The target was dihydrofolate reductase type 2 from Escherichia coli: MDQHNNGVSTLVAGQFALPSHATFGLGDRVRKKSGAAWQGQVVGWYCTKLTPEGYAVESESHPGSVQIYPVAALERVA

The starting antibody Fv, with heavy (HC) and light (LC) chains each numbered sequentially, was: VH: EVQLVESGGGLVQPGRSLRLSCTASGFTFSDYDMDWVRQAPGKGLEWVAEIDKESIDYHTEYAESVKGRFTISRDDSKSIVYLQMNSLRTEDTALYYCTRGKSDTSGRYVAFWFDVWGKGTTVTVSS VL: DIQMTQSPSSVSASVGDRVTITCRASQSIGNNLNWYQQKPGKAPKLLIYKASTLQSGVPSRFSGSGSGTDFTLTISSLQPEDFASYFCQQNYDSSVTFGGGTKVEME

Predicted complex (target, then binder):
């Protein structure tokens, strides 16, 4: 069973920021590399014991719909 | 000789659990996303769950109708996909197929299709 | 979810006939549409992926066309082994759905 560490993203004094070593930045356009498709902008970050680097991605087709993915599942889209 | 063989189906009462297995052979199992698709008697096809391949960190996705009740998992050393089905309902009655997924990243969106299907295993949920 | 409307629900046809089956998506899905054949008592079999790409080993009498919302599967000259059900399937935006199916049966 996975342990969740500090939620989906880190918030600092009303600001929203990703870790400095993040593979993707806020607003980067990404897509799922295989399987059932998901594509949109990075809107958050999360970390667990089993997922040390993960991202929340808001669908470009359905604004407001957000799903989370480990970094390995995502690739940047131009 | 790519093959997928499902097992573990049966007759169970509502509220009970079953675990389905799908044994894969003839291909490098760790390179493929794997899915479950079901077909109720006399009805069409319904996607149930997906577990992504090793390079995608085994990410899972579920149909809304089964979220919180079903868990998909895989054991790449044995080339097996599992579907743990808890809190079964009569509407889960169906023939359950194991499928192999393929993707193409050359277009605007990732294309995805099921190129290999097993023969299915029957789950009947009734009082 | 994206709704897939498949028509007709059934077709009565004879060997040698041209058979046309359509799927309509409730929103644009590009070319992210696949076709499957299912014979009674058997598992589905992939015919066409990415709207128009024929799967290896599938006879050339099968063809697919369309993009966006409207898609067509055509069997140019129906053979005895083609009496079966046909399903379309899409996987746009984490929504994996199948059409309701079309049964092609002997007239």
């Amino acid at each position: 069973m996975d342990q969740h560490n500090n939620g989906v993203s880190t918030l600092v004094a009303g600001q929203f920021a990703l870790p400095s070593h993040a593979t993707f930045g806020l607003g980067d356009r990404v897509r799922k590399k295989s399987g059932a498709a998901w594509q949109g902008q990075v809107v958050g970050w999360y970390c667990t014991k089993l997922t040390p680097e993960g991202y929340a991605v808001e669908s470009e087709s359905h604004p407001g719909s957000v799903q989370i993915y480990p970094v390995a599942a995502l690739e940047r889209v131009a | 000789e790519v093959q997928l063989v499902e097992s573990g189906g049966g007759l169970v009462q509502p509220g009970r659990s079953l675990r389905l297995s799908c044994t894969a052979s003839g291909f490098t199992f760790s390179d493929y996303d794997m899915d479950w698709v079901r077909q109720a008697p006399g009805k069409g096809l319904e996607w149930v769950a997906e577990i992504d391949k090793e390079s995608i960190d085994y990410h899972t996705e579920y149909a809304e109708s089964v979220k919180g009740r079903f868990t998909i998992s895989r054991d790449d050393s044995k080339s097996i996909v599992y579907l743990q089905m808890n809190s079964l309902r009569t509407e889960d009655t169906a023939l359950y197929y194991c499928t192999r997924g393929k993707s193409d990243t050359s277009g605007r969106y990732v294309a995805f299709w099921f190129d290999v299907w097993g023969k299915g295993t029957t789950v009947t949920v009734s009082s | 979810d994206i709704q897939m409307t498949q028509s007709p629900s059934s077709v009565s046809a004879s060997v040698g006939d041209r058979v046309t089956i359509t799927c309509r998506a409730s929103q644009s899905i590009g070319n992210n549409l696949n076709w499957y054949q299912q014979k009674p008592g058997k598992a589905p079999k992939l015919l066409i992926y990415k709207a128009s790409t024929l799967q290896s080993g599938v006879p050339s009498r099968f063809s697919g066309s369309g993009s966006g919302t409207d898609f067509t599967l055509t069997i140019s000259s129906l053979q005895p082994e083609d009496f079966a059900s046909y399903f379309c399937q899409q996987n746009y935006d984490s929504s994996v759905t199948f059409g309701g199916g079309t049964k092609v049966e002997m007239e």

All structures and changes in binding described here were computed rather than measured.

## LC S94N

In the LC S94N variant, predicted recognition of the target was poorer than in the starting design. This CDR-L3 position kept its backbone hydrogen bond to target A37 and its contact with W38, and asparagine added hydrogen bonds to Q67 and Y69. However, HC E50 and LC N91 lost contacts with target G35, and LC D93 its bond to S59. These losses may have outweighed the gains, and serine was retained.

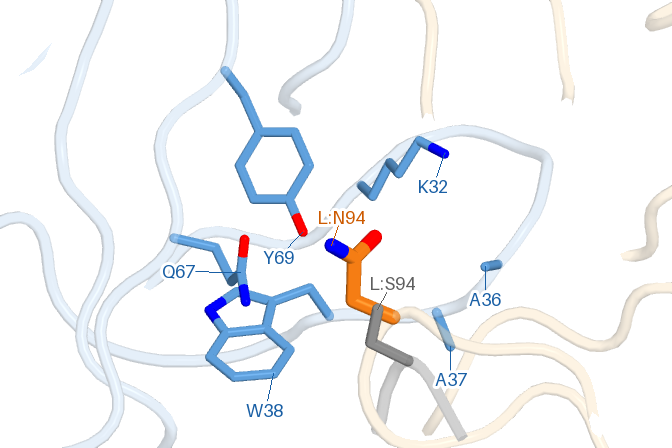
LC S94N is shown with the old side chain in gray, the new one in orange, and target residues including A37, W38, Q67 and Y69 in blue. These views use one predicted model apiece and draw its polar contacts as dashes; the text counts only contacts that most of the models share.

## LC Y92T

In this binder, LC Y92T did not appreciably alter predicted binding. The CDR-L3 tyrosine had hydrogen-bonded to target S61, whereas the shorter threonine only grazed A37. New backbone bonds from LC N91 and LC D93 to target A37 may have compensated. The replacement was not kept.

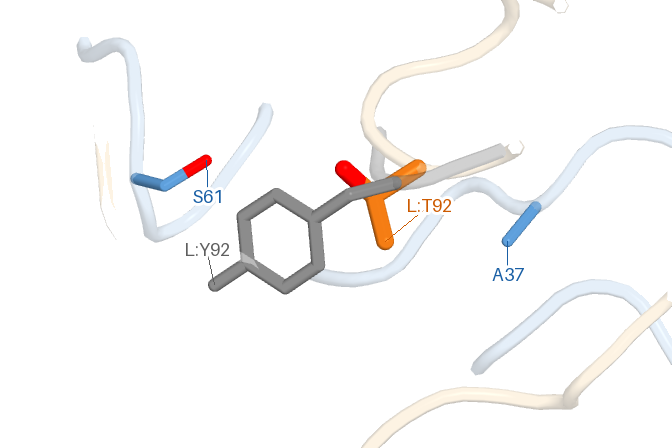
LC Y92T is shown with target A37 and S61.

## LC D93F

Following LC D93F, the antibody was predicted to bind about as strongly as before. Aspartate at this CDR-L3 position had hydrogen-bonded to target S59 and H62. Phenylalanine lay against W38, S61 and H62 and made a backbone bond to A37, apparently an even exchange for the polar contacts. The starting design remained the current lead.

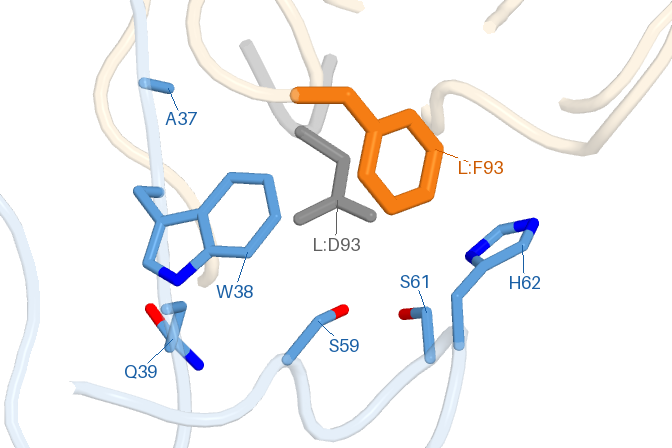
LC D93F is shown with target A37, W38, S59, S61 and H62.

## HC D57I

In the HC D57I variant, predicted recognition was far poorer. The CDR-H2 aspartate had only brushed target P70 and A72, yet with isoleucine the complex could not be modelled reliably. The contacts therefore did not explain the loss, and aspartate stayed.

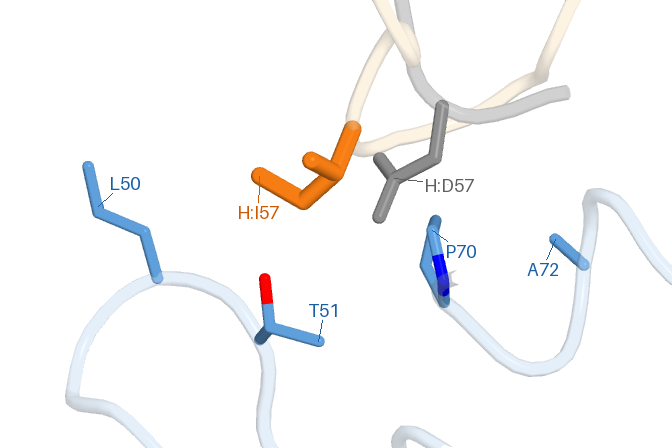
HC D57I is shown with target L50, T51, P70 and A72.

## HC I56E

The neighbouring CDR-H2 replacement, HC I56E, boosted predicted binding. Isoleucine had rested against target K33 and A73. Glutamate preserved those contacts, reached A72 and hydrogen-bonded to S34. Its methylene groups can pack while its carboxylate accepts hydrogen bonds, a combination that probably suited this polar, basic stretch of the target. This variant became the current lead.

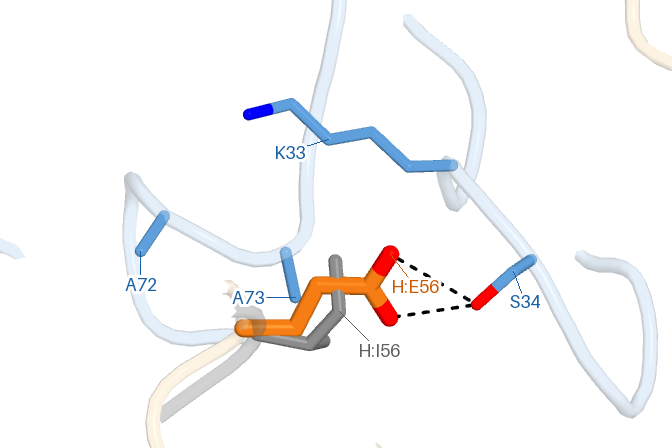
HC I56E is shown with target K33, S34, A72 and A73.

## LC N91L

Following LC N91L in CDR-L3, modelled binding was about as strong as in the current lead. Hydrogen bonds to the backbone of target G35 and A37 gave way to leucine packing along G35, A36 and A37. New bonds from LC D93 to target A37 and from LC S94 to Y69 may have helped balance the exchange. Leucine was not carried forward.

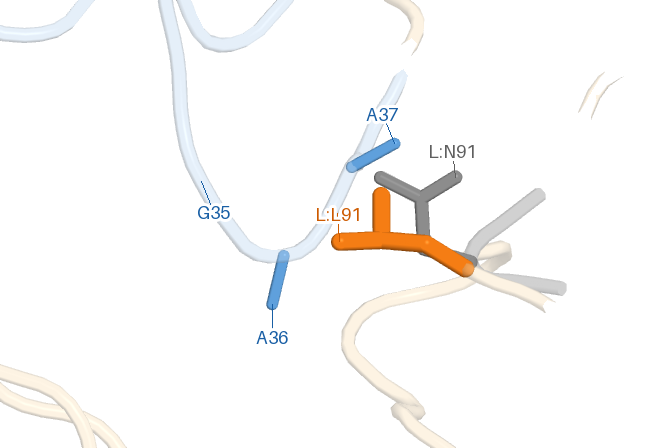
LC N91L is shown with target G35, A36 and A37.

## LC Q27L

In the LC Q27L variant, predicted recognition was intact. The CDR-L1 glutamine had hydrogen-bonded to target H62, which leucine scarcely reached. This suggested that the bond contributed little, or that a new backbone bond between LC D93 and target A37 offset its loss. The current lead was unchanged.

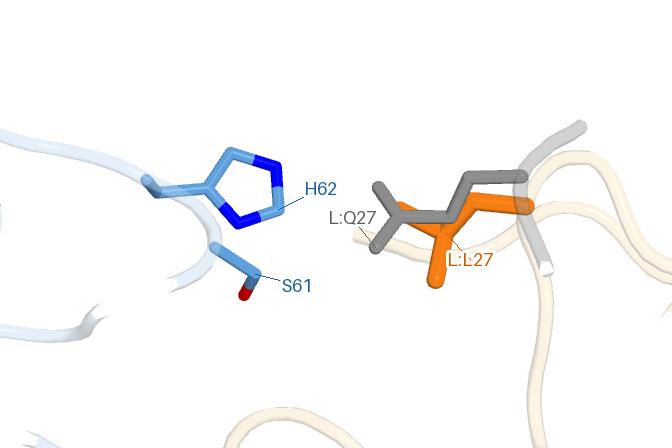
LC Q27L is shown with target S61 and H62.

## LC D93P

The LC D93P replacement left computed binding essentially unaltered and was not adopted. Proline gave up the aspartate's hydrogen bonds to target S59 and H62 and instead sat against S61 and H62. As with phenylalanine, nonpolar contact seemed able to stand in for hydrogen bonding at this CDR-L3 position.

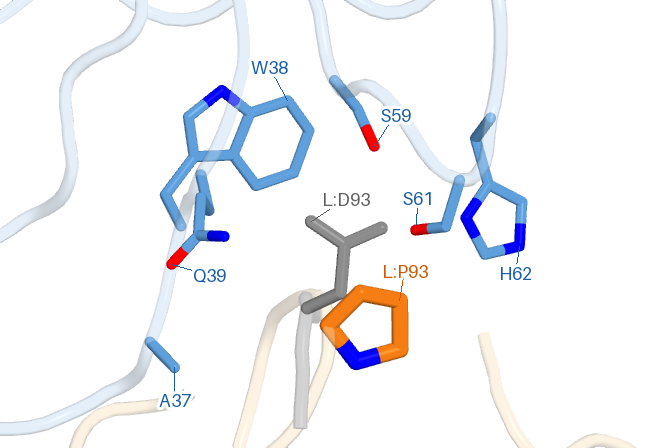
LC D93P is shown with target W38, S59, S61 and H62.

## LC Q27Y

Following LC Q27Y, the antibody was predicted to bind slightly more strongly. Tyrosine packed against target H62 in place of the glutamine's hydrogen bond, while LC D93 gained a backbone bond to target A37 and LC S94 a contact with Q67. An aromatic ring probably offered the histidine a broader surface than leucine had. The replacement joined HC I56E in the current lead.

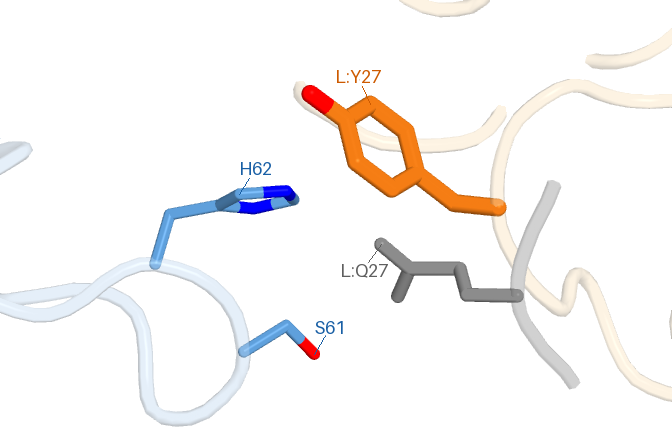
LC Q27Y is shown with target S61 and H62.

## HC S103N

In the HC S103N variant, modelled recognition was poorer. Like serine, asparagine at this CDR-H3 position contacted target S34 and hydrogen-bonded to the G35 backbone, so the contacts gave no clear reason. The larger amide may have fitted less comfortably against the target loop. Serine was kept.

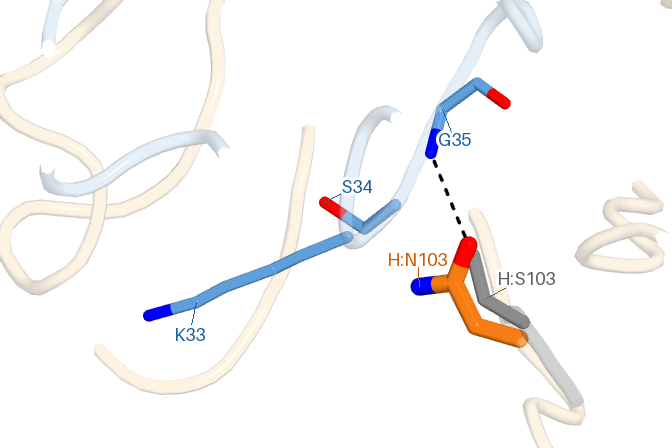
HC S103N is shown with target K33, S34 and G35.

## HC G107E

Also in CDR-H3, HC G107E reduced predicted binding and was discarded. The hydrogen bond from this position's backbone to target R31 persisted, and HC R108 and HC Y109 even gained contacts, leaving the decline unexplained. Glycine may have allowed a loop conformation that was costly for glutamate.

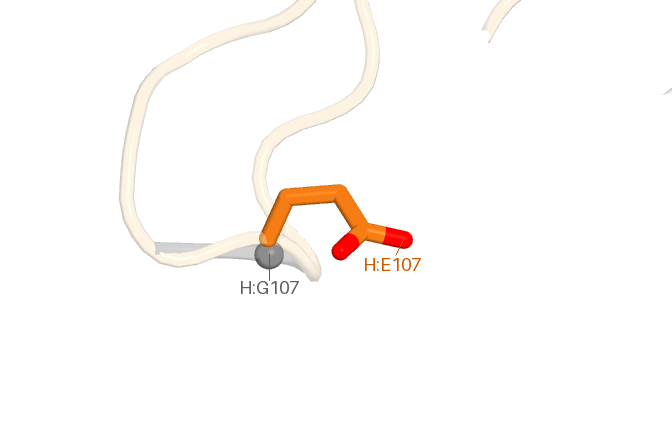
HC G107E is shown with no target residue near enough to be drawn.

## HC K53N

Following HC K53N, the antibody was expected to bind more weakly. Both lysine and asparagine at this CDR-H2 position made only marginal contact with target S34, suggesting an indirect effect. HC D57 lost its contact with target P70 and LC Y92 its bond to S61. Gains elsewhere, including a salt bridge from HC E56 to target K32, apparently did not compensate, and lysine was retained.

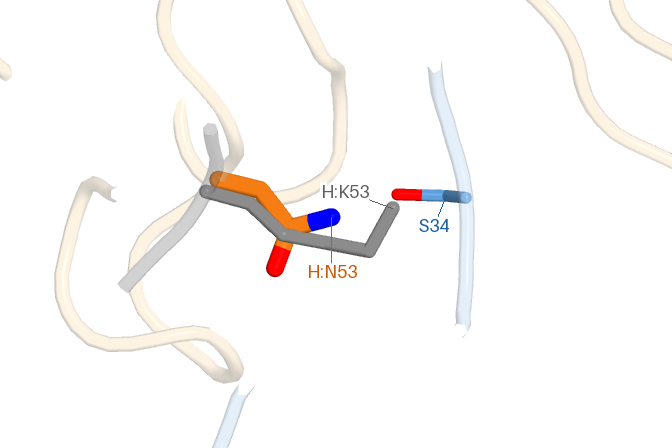
HC K53N is shown with target S34.

## HC V110Q

In the HC V110Q variant, predicted recognition was better. The CDR-H3 valine had leaned on target R31 and K33, whereas glutamine lay along K32, K33, S34 and A37 and hydrogen-bonded to the G35 backbone. Its greater reach and polar tip probably suited the exposed backbone of this loop, even though HC E50 lost its salt bridge with target K32. This variant became the current lead.

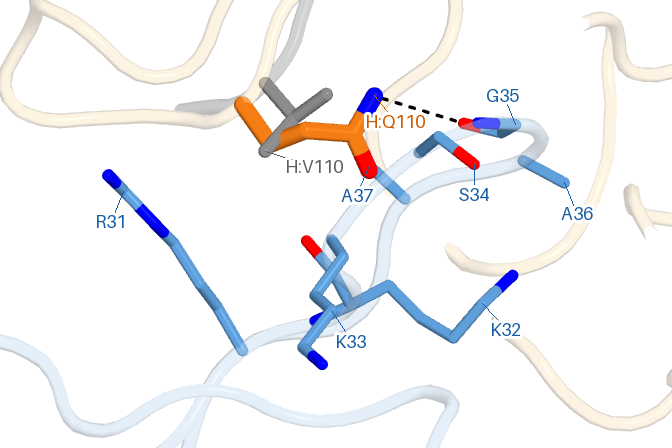
HC V110Q is shown with target residues R31 through A37.

## HC E50S

In this binder, HC E50S reduced predicted binding. The CDR-H2 glutamate had contacted target G35 and hydrogen-bonded to the A36 backbone, but serine, presumably too short, made no persistent contact. The salt bridge from HC D52 to target K32 also disappeared, although HC E61 formed one instead. Glutamate was kept.

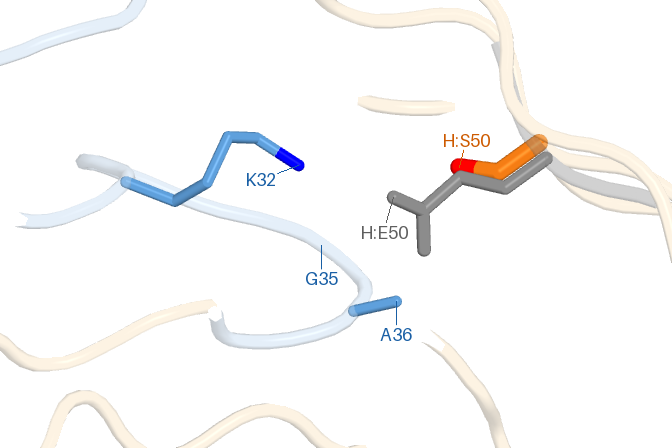
HC E50S is shown with target K32, G35 and A36.

## HC Q110A

Following HC Q110A, modelled binding was weaker than in the current lead. Alanine only skimmed target R31, K32 and A37, forfeiting the glutamine's close packing and its bond to G35. Together with the valine comparison, this suggested that the position benefited from length and a polar end, though their contributions were not separated. Glutamine stayed.

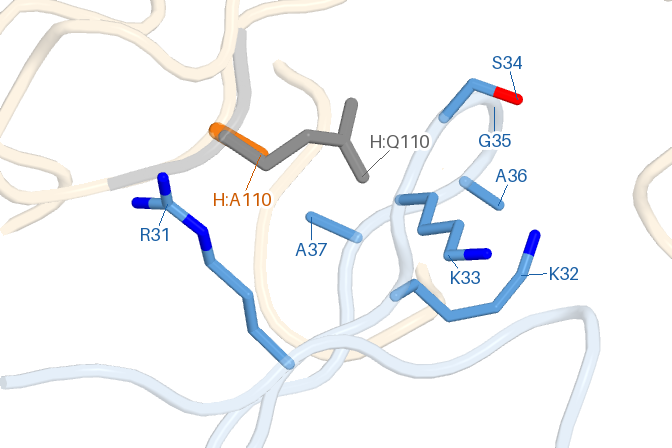
HC Q110A is shown with target residues R31 through A37.

## The resulting design and the target's preferences

The best design combined HC I56E, HC V110Q and LC Q27Y: VH: EVQLVESGGGLVQPGRSLRLSCTASGFTFSDYDMDWVRQAPGKGLEWVAEIDKESEDYHTEYAESVKGRFTISRDDSKSIVYLQMNSLRTEDTALYYCTRGKSDTSGRYQAFWFDVWGKGTTVTVSS VL: DIQMTQSPSSVSASVGDRVTITCRASYSIGNNLNWYQQKPGKAPKLLIYKASTLQSGVPSRFSGSGSGTDFTLTISSLQPEDFASYFCQQNYDSSVTFGGGTKVEME

It was predicted to bind far better than the starting design, with moderate confidence in the modelled interface.

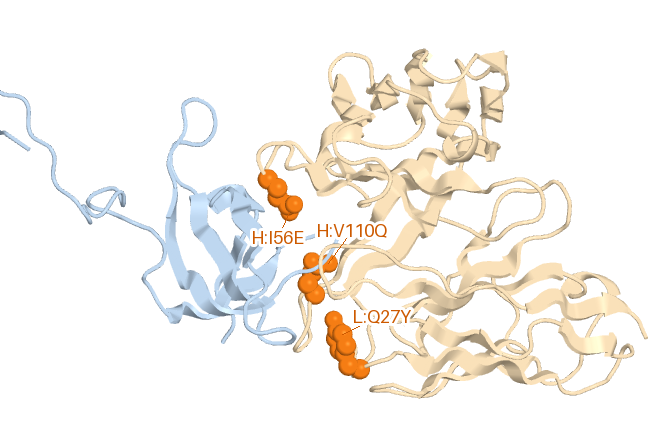
The final complex is shown with the target in pale blue, the antibody in pale orange, and the side chains that differ from the start as orange spheres.

The predictions favored a binder that surrounded target R31 through A37 with polar groups of suitable reach. HC D33, HC S103, HC Q110 and LC N91 bonded to the target backbone at G35, and HC E50 at A36. Among the acidic residues, HC D52 paired with target K32 and HC E56 bonded to S34, while the CDR-H3 backbone held target R31. Long polar side chains were preferred at HC positions 50, 56 and 110, and an aromatic ring at LC position 27 gave a slight advantage beside target H62.

LC positions 91 to 93 tolerated the replacements tried, without benefit. The predictions argued against enlarging LC S94, HC S103 or HC G107, shortening HC E50, HC K53 or HC Q110, and especially placing isoleucine at HC D57. Added hydrogen bonds were not sufficient in themselves, and seemed most useful when the existing contacts around target G35 were preserved.